# Exploring a minibinder against penicillin-insensitive murein endopeptidase

The starting design is a 65-residue minibinder whose two helices lie against surface loops of its target, penicillin-insensitive murein endopeptidase from Pseudomonadota.

Target sequence: MSTEWAIEDDDKCPDPLRPRPTKDSRGFFMLPQAPMDSGYYVYGDLYKKPAKGAYQYAHPAMMTAIFRVALEWQARDNRRIGIGDISLPGGRETPDHDSHRSGLEVDVRPLRKDGLELPVFWWDAEYDKEGTEKLIELFRTFAPVVYILFNGPDIPFVRKAKKHDHHFHVKLRG

Starting design: SPEEEAFYDRFMIPDARVNIAKLEKFLREAEAAEDKDQDLIQSIKDALKEQREILAALERKERAR

This is the structural model for those sequences.
Amino acid sequence: MSTEWAIEDDDKCPDPLRPRPTKDSRGFFMLPQAPMDSGYYVYGDLYKKPAKGAYQYAHPAMMTAIFRVALEWQARDNRRIGIGDISLPGGRETPDHDSHRSGLEVDVRPLRKDGLELPVFWWDAEYDKEGTEKLIELFRTFAPVVYILFNGPDIPFVRKAKKHDHHFHVKLRG
Amino acid sequence: SPEEEAFYDRFMIPDARVNIAKLEKFLREAEAAEDKDQDLIQSIKDALKEQREILAALERKERAR
């Protein structure tokens, strides 16, 4: 019907004091935007995407998976998990409408050796292969993963796919 | 919008060139290794192909302006 995000704020940045819908038309919630001691932070790309939060509405199974993996990660590592896109409110279509509509797909940043909460490509010196592999393993262990897309070499149980060099994409069973 | 797309393209050309240079160096090192890692080598080649396609597409857009 309408875009929950763009229609309210077509010509300017979203007002951070204006409440976002708690639930979308599917009953899905926006991922909490990096609450203290959560084990994760959120990232977005205002350049090509709506503001943070708008692209992070999650099916309940995805919400549970992110919280469980972040909890388990905190027990093992002091770096936070970078959580990116999940879905727009209502599962609304985007130019990338073949994915990130069901609320059961999430983008996650690979780990950096320096612990900075910044992008990294698997071919950068800062890329932490072992840390990234451990994080992928936690998703596979604690979430109902159908597949994970990532182009990093020598990572077990991932599939290669175009443009998956600076994030991995997790698809869950609904 | 065309203005947003042009702005994005302007900043993305340098990123693709930087990535290509990094990948070319990485490929030389991976191919020179005594105990070659074939998955790594193939991954670098695939990434190079994609970054070169990105760069070529961005350069075509720039010329069409």
């Amino acid at each position: 019907m309408s875009t929950e995000w763009a229609i309210e704020d077509d010509d300017k940045c979203p007002d951070p004091l204006r409440p976002r819908p708690t639930k979308d038309s599917r009953g899905f919630f926006m991922l909490p935007q990096a609450p203290m001691d959560s084990g994760y932070y959120v990232y977005g790309d205002l350049y090509k995407k709506p503001a943070k939060g708008a692209y992070q509405y999650a099916h309940p199974a995805m919400m549970t998976a992110i919280f469980r993996v972040a909890l388990e990660w905190q027990a093992r590592d002091n770096r936070r998990i970078g959580i990116g896109d999940i879905s727009l409110p209502g599962g609304r279509e985007t130019p990338d409408h073949d994915s990130h509509r069901s609320g059961l797909e999430v983008d996650v940043r690979p780990l950096r050796k320096d612990g900075l909460e910044l992008p990294v490509f698997w071919w950068d010196a800062e890329y932490d292969k072992e840390g990234t592999e451990k994080l992928i393993e936690l998703f596979r262990t604690f979430a109902p993963v159908v597949y994970i897309l990532f182009n990093g070499p020598d990572i077990p149980f991932v599939r290669k796919a175009k443009k998956h060099d600076h994030h991995f994409h997790v698809k869950l069973r609904g | 919008s065309p203005e947003e797309e042009a702005f994005y393209d302007r900043f993305m050309i340098p990123d693709a060139r930087v990535n290509i240079a990094k990948l070319e160096k990485f490929l030389r090192e991976a191919e020179a290794a005594e105990d070659k890692d074939q998955d790594l080598i193939q991954s670098i080649k695939d990434a190079l192909k994609e970054q070169r396609e990105i760069l070529a597409a961005l350069e075509r857009k720039e010329r069409a302006r």

Binder residues N19, K22, L23, F26, A47 and Q51 gather around the target's W123. On the first helix, F7 and Y8 also reach target Y47, while the second helix runs past target W122, P153 and a charged stretch from D154 to D165.

All structures and binding outcomes here are computed predictions, not laboratory measurements. Every mutation is in the binder, and each variant is built from and compared with the working design, the best so far.

## 1. E4R, K22V and L40H

Is this variant predicted to bind more tightly or more loosely than the starting design?

Far more loosely, with no reliable pose. In the starting design, binder E4 grazes target Y47, and L40 rests on target P153. Binder K22 lies against target W123 and forms a salt bridge with target D124. Valine cannot make that bridge, and histidine is more polar than leucine, so either change could contribute.

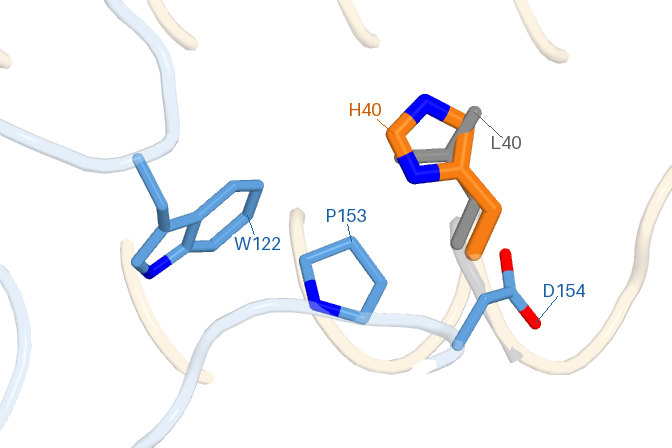
L40H with target W122, P153 and D154, showing the old side chain in gray, the new one in orange and target residues in blue. Only one of the repeated predictions is pictured each time, with dashes for its possible hydrogen bonds; the description keeps to bonds found in a majority of the models.

## 2. F7E and I44T

Are F7E and I44T expected to enhance or reduce affinity?

They are expected to do neither, so the starting design stays. Binder position 7 gives up its packing against target Y47, the smaller T44 only brushes target W122, and binder S43 loses its hydrogen bond to target K160. These lost contacts do not explain why the variant holds level.

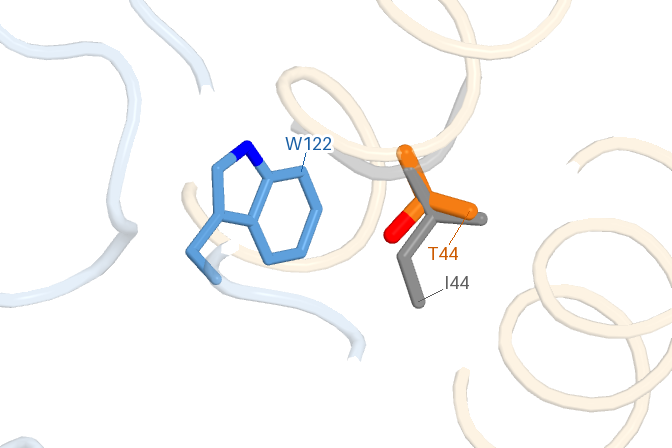
I44T with target W122.

## 3. Y8Q and L23I

Do Y8Q and L23I tend to improve or spoil predicted binding?

They spoil it badly, leaving the binder's placement uncertain. Binder Y8 normally leans on target Y47 and K48, and L23 on target W123. Glutamine removes an aromatic surface, while isoleucine branches closer to the backbone than leucine and may fit the tryptophan less well.

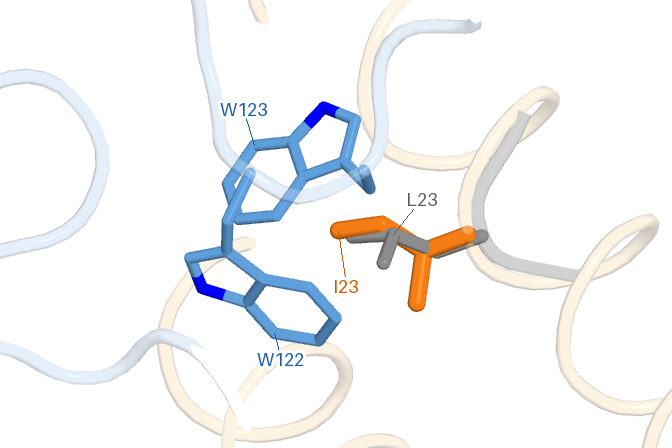
L23I with target W122 and W123.

## 4. F7E and F26L

Is the variant with F7E and F26L predicted to bind more tightly or more loosely?

More tightly, and it becomes the working design. Binder L26 keeps the contact that phenylalanine makes with target W123. Position 7 again lets go of target Y47, but binder F11 now settles against that ring. Leucine may fit better, or the F11 contact may help, though neither mutation is tested alone.

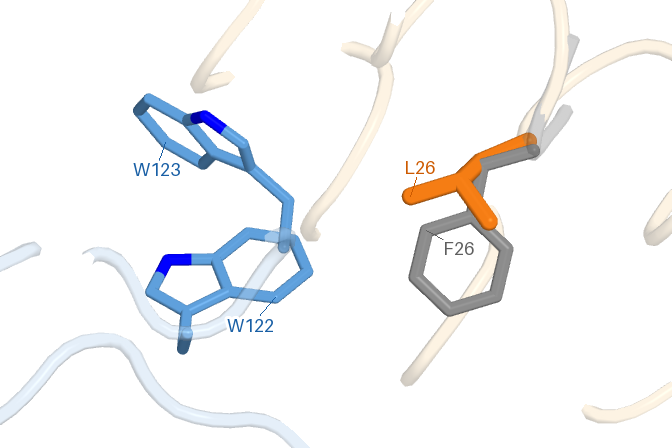
F26L with target W122 and W123.

## 5. F11M and S43P

Are F11M and S43P expected to raise or lower affinity?

They are expected to lower it. Binder M11 fails to hold the contact of F11 with target Y47. Binder P43 still touches target W122 and P153, but lacks the serine hydroxyl that bonds to target K160, and proline may also strain the helix. Binder D39 is no longer close to the like charge of target D154, which apparently does not compensate.

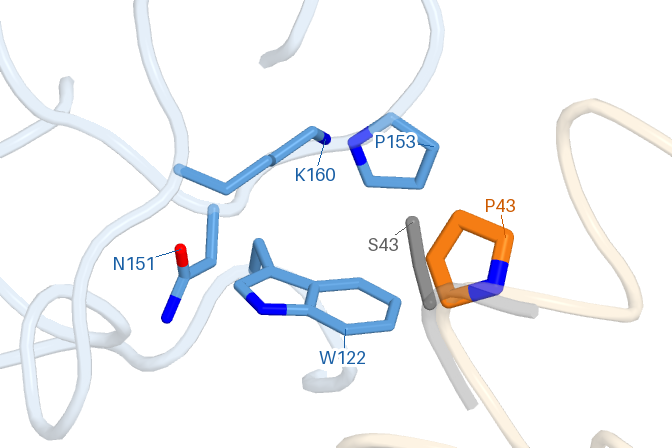
S43P with target W122, P153 and K160.

## 6. K22Q and L23Y

Do K22Q and L23Y improve or spoil binding in the model?

They spoil it severely, and no dependable pose emerges. In the working design, both positions touch target W123. Glutamine lacks the charge for a salt bridge with target D124, and tyrosine may be too bulky for the space that leucine fills.

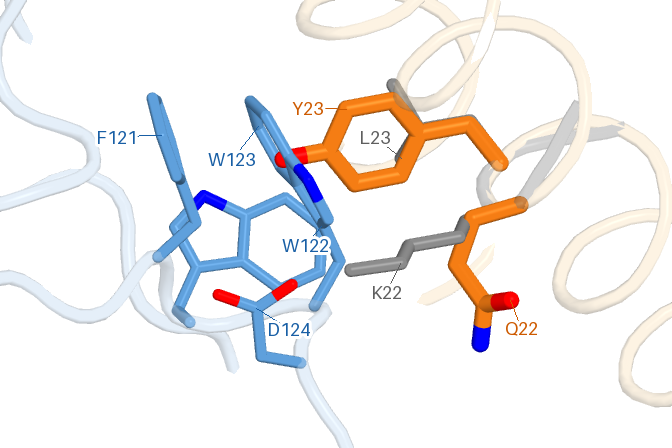
K22Q and L23Y with target F121, W122, W123 and D124.

## 7. L23F and E50H

With L23F and E50H, is predicted binding tighter or looser?

Much looser, with no clear placement on the target. Binder E50 ordinarily lies along target K162 and K163 and hydrogen-bonds to the latter's backbone. Histidine gives up a negative charge that probably suits those lysines, while phenylalanine at binder position 23 may crowd target W123.

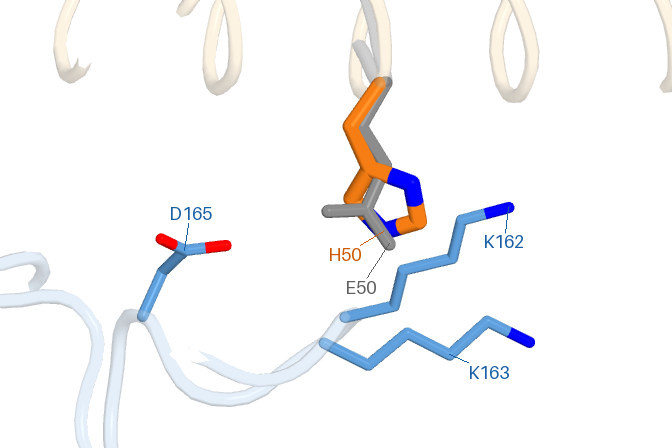
E50H with target K162, K163 and D165.

## 8. S43Q and A47D

Should S43Q and A47D be expected to enhance or reduce affinity?

A large reduction is expected, and the pose is unresolved. Both original side chains are small: binder S43 fits against target W122 and P153, and binder A47 against target W123. Glutamine may need too much room, and aspartate would bring a charge, costly to strip of water, up to an aromatic ring.

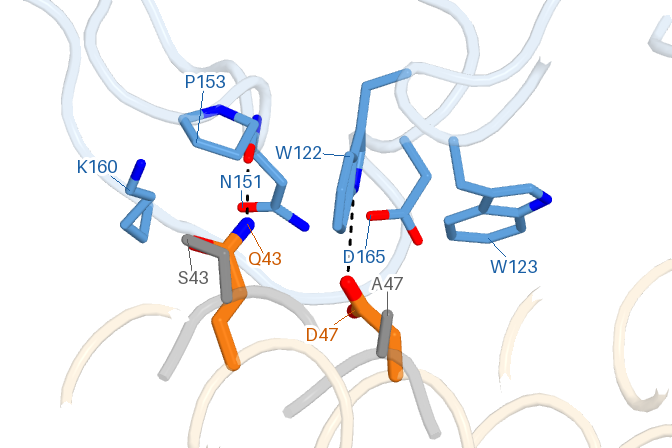
S43Q and A47D with target W122, W123, P153, K160 and D165.

## 9. P2A, D15L and D37N

Do P2A, D15L and D37N tend to improve or spoil predicted binding?

They improve it, and all three enter the working design. Binder L15 meets target F121, where D15 has no lasting contact. Binder N37 hydrogen-bonds to target D154, replacing a close approach of two negative charges. Position 2 has no stable contact either way. Both the added hydrophobic packing and the charge relief are plausible causes, and this variant cannot separate them.

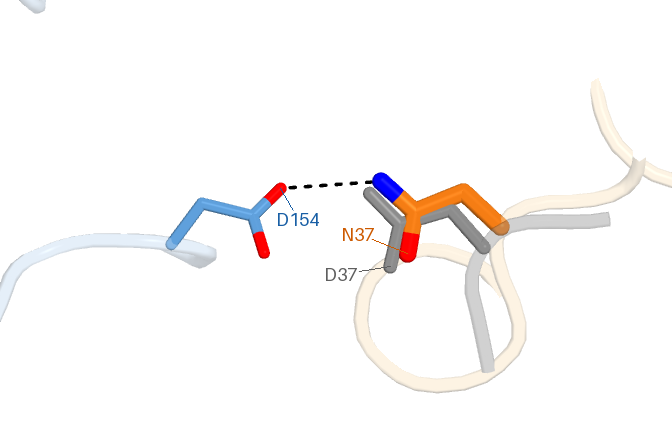
D37N with target D154.

## 10. Y8D and L23N

Is the variant with Y8D and L23N modelled as binding more tightly or more loosely?

More loosely, and in a different pose. Binder position 8 trades target Y47 for target K49, and N23 hydrogen-bonds to target W123 where leucine packs against it. The polar replacements seem a poor exchange for nonpolar contact with the two rings.

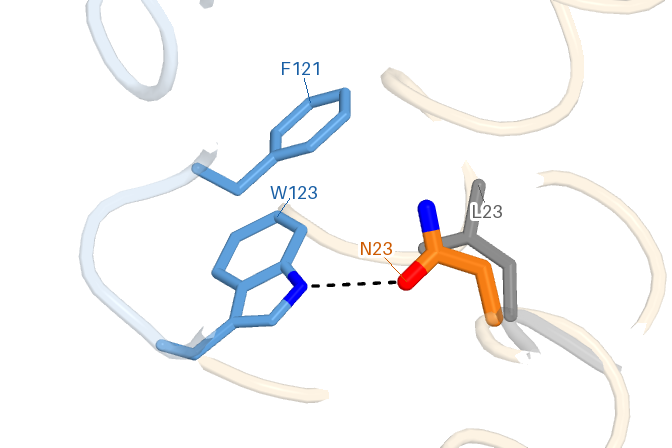
L23N with target F121 and W123.

## 11. N37D and I44T

Are N37D and I44T expected to be affinity-enhancing or affinity-reducing?

They are expected to be enhancing, and both are carried forward. The contacts offer little explanation. Binder D37 gives up the hydrogen bond and again faces the like charge of target D154, while T44 only skims target W122. The one visible gain is binder D39 resting against target P153. The N37 hydrogen bond therefore looks dispensable, which hints that L15 matters more in variant 9.

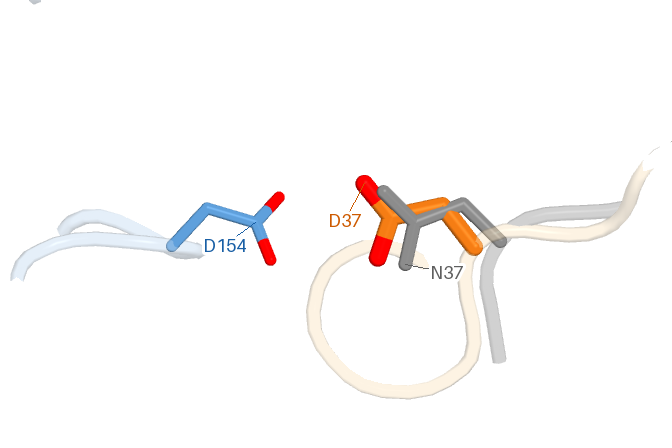
N37D with target D154.

## 12. F11G and A47V

Do F11G and A47V help or harm predicted binding?

They harm it greatly, and the model finds no convincing pose. Binder F11 by now covers target L46 and Y47. Glycine removes that side chain and tends to destabilize helices. Valine at binder position 47 may be too large beside target W123, which would also fit the result with aspartate there.

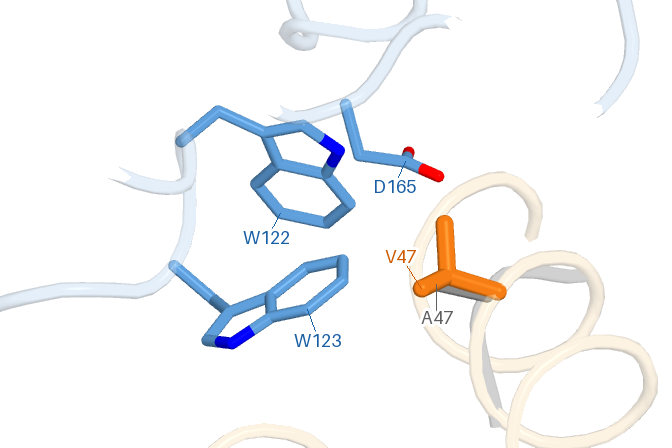
A47V with target W122, W123 and D165.

## 13. F11M and D37R

Do F11M and D37R make predicted binding tighter or looser?

Far looser, without a trustworthy pose. Arginine at binder position 37 might seem a natural partner for target D154, but charge alone does not anticipate this result. Methionine removes the ring that meets target L46 and Y47, a possible cause shared with variant 5.

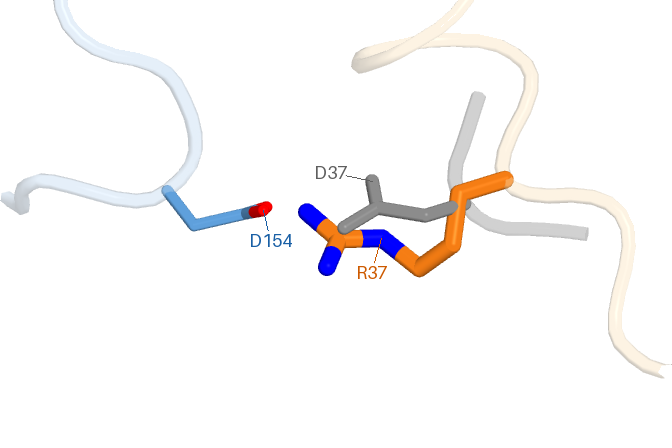
D37R with target D154.

## 14. K22R and Q51F

Are K22R and Q51F expected to enhance or reduce affinity?

They are expected to reduce it sharply, leaving the pose in doubt. Binder K22 and Q51 both touch target W123. Arginine keeps the positive charge that pairs with target D124 but has a broader tip, and phenylalanine is bulkier than glutamine. Either might upset the fit around the tryptophan.

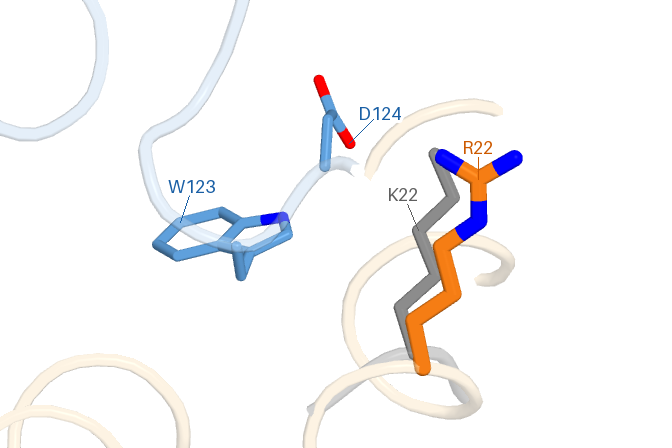
K22R with target W123 and D124.

## 15. E7W, N19L and D39K

Do E7W, N19L and D39K tend to improve or spoil modelled binding?

They spoil it badly, and the binder cannot be placed reliably. Binder E7 only grazes target Y47, but the other positions have more to lose. Binder N19 touches target F121 and W123 and makes a hydrogen bond to the latter that leucine's side chain cannot. Binder D39 bonds to the backbone of target D154 and pairs with target K160, which a lysine would probably repel.

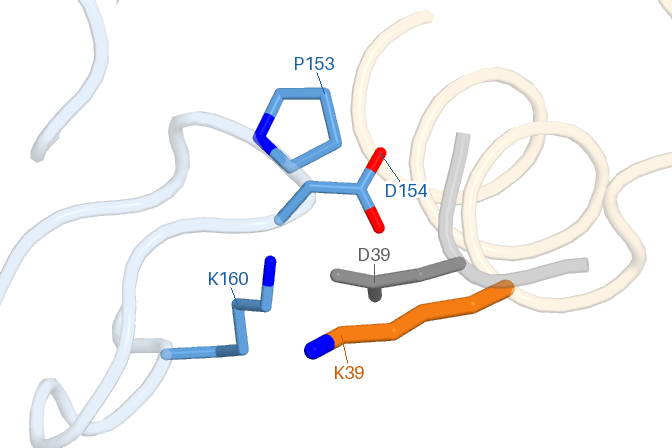
D39K with target P153, D154 and K160.

## 16. D37A and E50D

Is the variant with D37A and E50D predicted to bind more tightly or more loosely?

Much more loosely, with no settled pose. Both mutations look mild: alanine removes a like charge near target D154, and aspartate preserves the charge at binder position 50. The shorter acid may fail to reach the backbone of target K163, or alanine may alter the loop between the binder's helices.

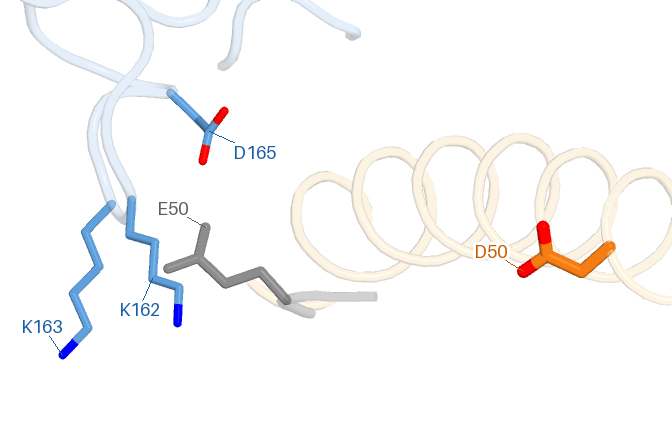
E50D with target K162, K163 and D165.

## 17. E7D, L15V and L40F

Are E7D, L15V and L40F expected to raise or lower affinity?

They are expected to lower it. Binder F40 reaches target W122 as well as P153, but binder D39 loses its own packing against that proline. The shorter V15 scarcely reaches target F121, and D7 loses a faint contact with target Y47. These losses may outweigh whatever the new ring adds.

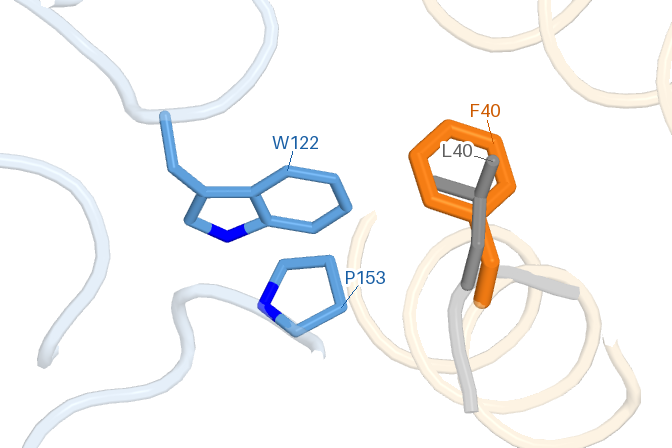
L40F with target W122 and P153.

## 18. E7V and N19L

Do E7V and N19L improve or spoil predicted binding?

They spoil it severely, and no credible pose results. Because binder E7 hardly meets target Y47, suspicion falls on N19L and the loss of its hydrogen bond to target W123. Valine is a poor helix former, however, and may contribute too.

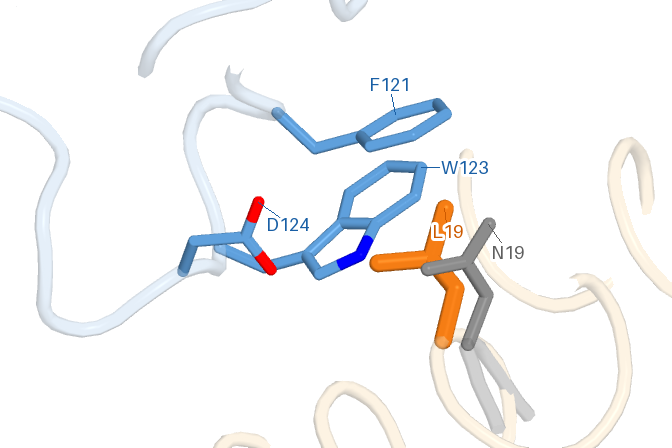
N19L with target F121, W123 and D124.

## 19. N19L and S43V

With N19L and S43V, is the binder predicted to hold more tightly or more loosely?

Far more loosely, and its position is uncertain. The mutations remove the polar groups through which binder N19 bonds to target W123 and binder S43 to target K160. Every variant containing N19L fares far worse despite different accompanying mutations, which suggests that hydrophobic bulk cannot stand in for this asparagine.

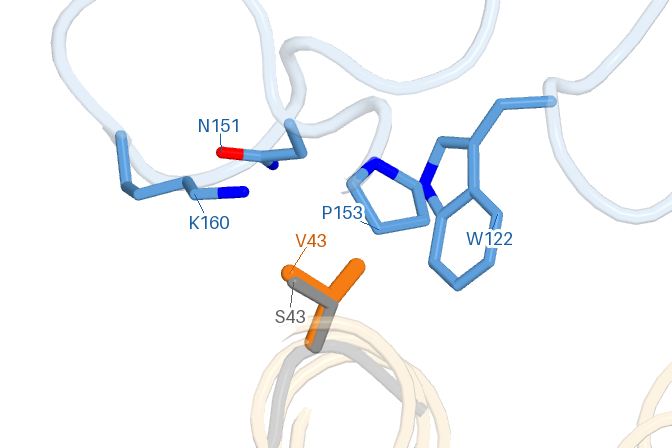
S43V with target W122, P153 and K160.

## Which design ranks highest?

Variant 11 does, with a confidently modelled interface and far better predicted binding than the start. It carries P2A, F7E, D15L, F26L and I44T, with position 37 back at its original aspartate.

Final design: SAEEEAEYDRFMIPLARVNIAKLEKLLREAEAAEDKDQDLIQSTKDALKEQREILAALERKERAR

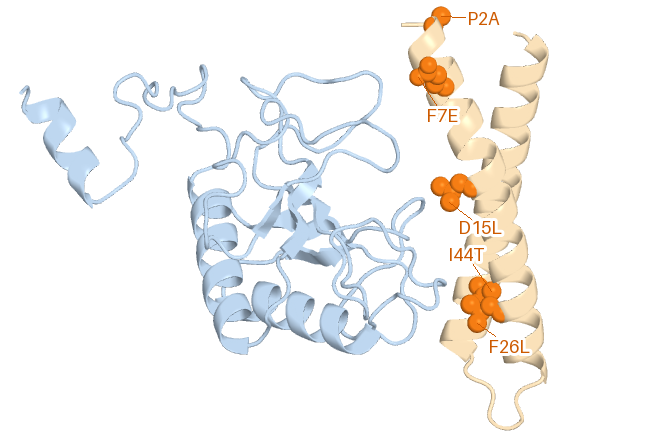
The final complex, with the target in pale blue, the binder in pale orange and side chains that differ from the start as orange spheres.

## What does this target want from a binder?

The predictions favor a close fit around target W123, although every variant combines mutations, so preferences at single positions are inferences. The binder supplies that fit with leucines at 23 and 26, a small alanine at 47, glutamine at 51, a hydrogen-bonding asparagine at 19, and a lysine at 22 that also pairs with target D124.

Along the first helix, they favor aromatic or hydrophobic side chains: binder Y8 and F11 against target Y47, F11 and M12 against target L46, and L15 against target F121. Along the second, they favor binder L40 against target P153, an acidic D39 and a small, polar S43 for target K160, and the full reach of E50 toward target K162 and K163. Binder positions 7 and 44 need little target contact, and position 37 accepts aspartate or asparagine.

The predictions argue against adding bulk around target W123, replacing the binder's hydrogen-bonding residues at 19 and 43 with nonpolar ones, removing its rings at 8 and 11, or putting positive charges at 37 and 39. Even conservative swaps deserve caution, since L23I, K22R and E50D each appear in a variant with much weaker predicted binding.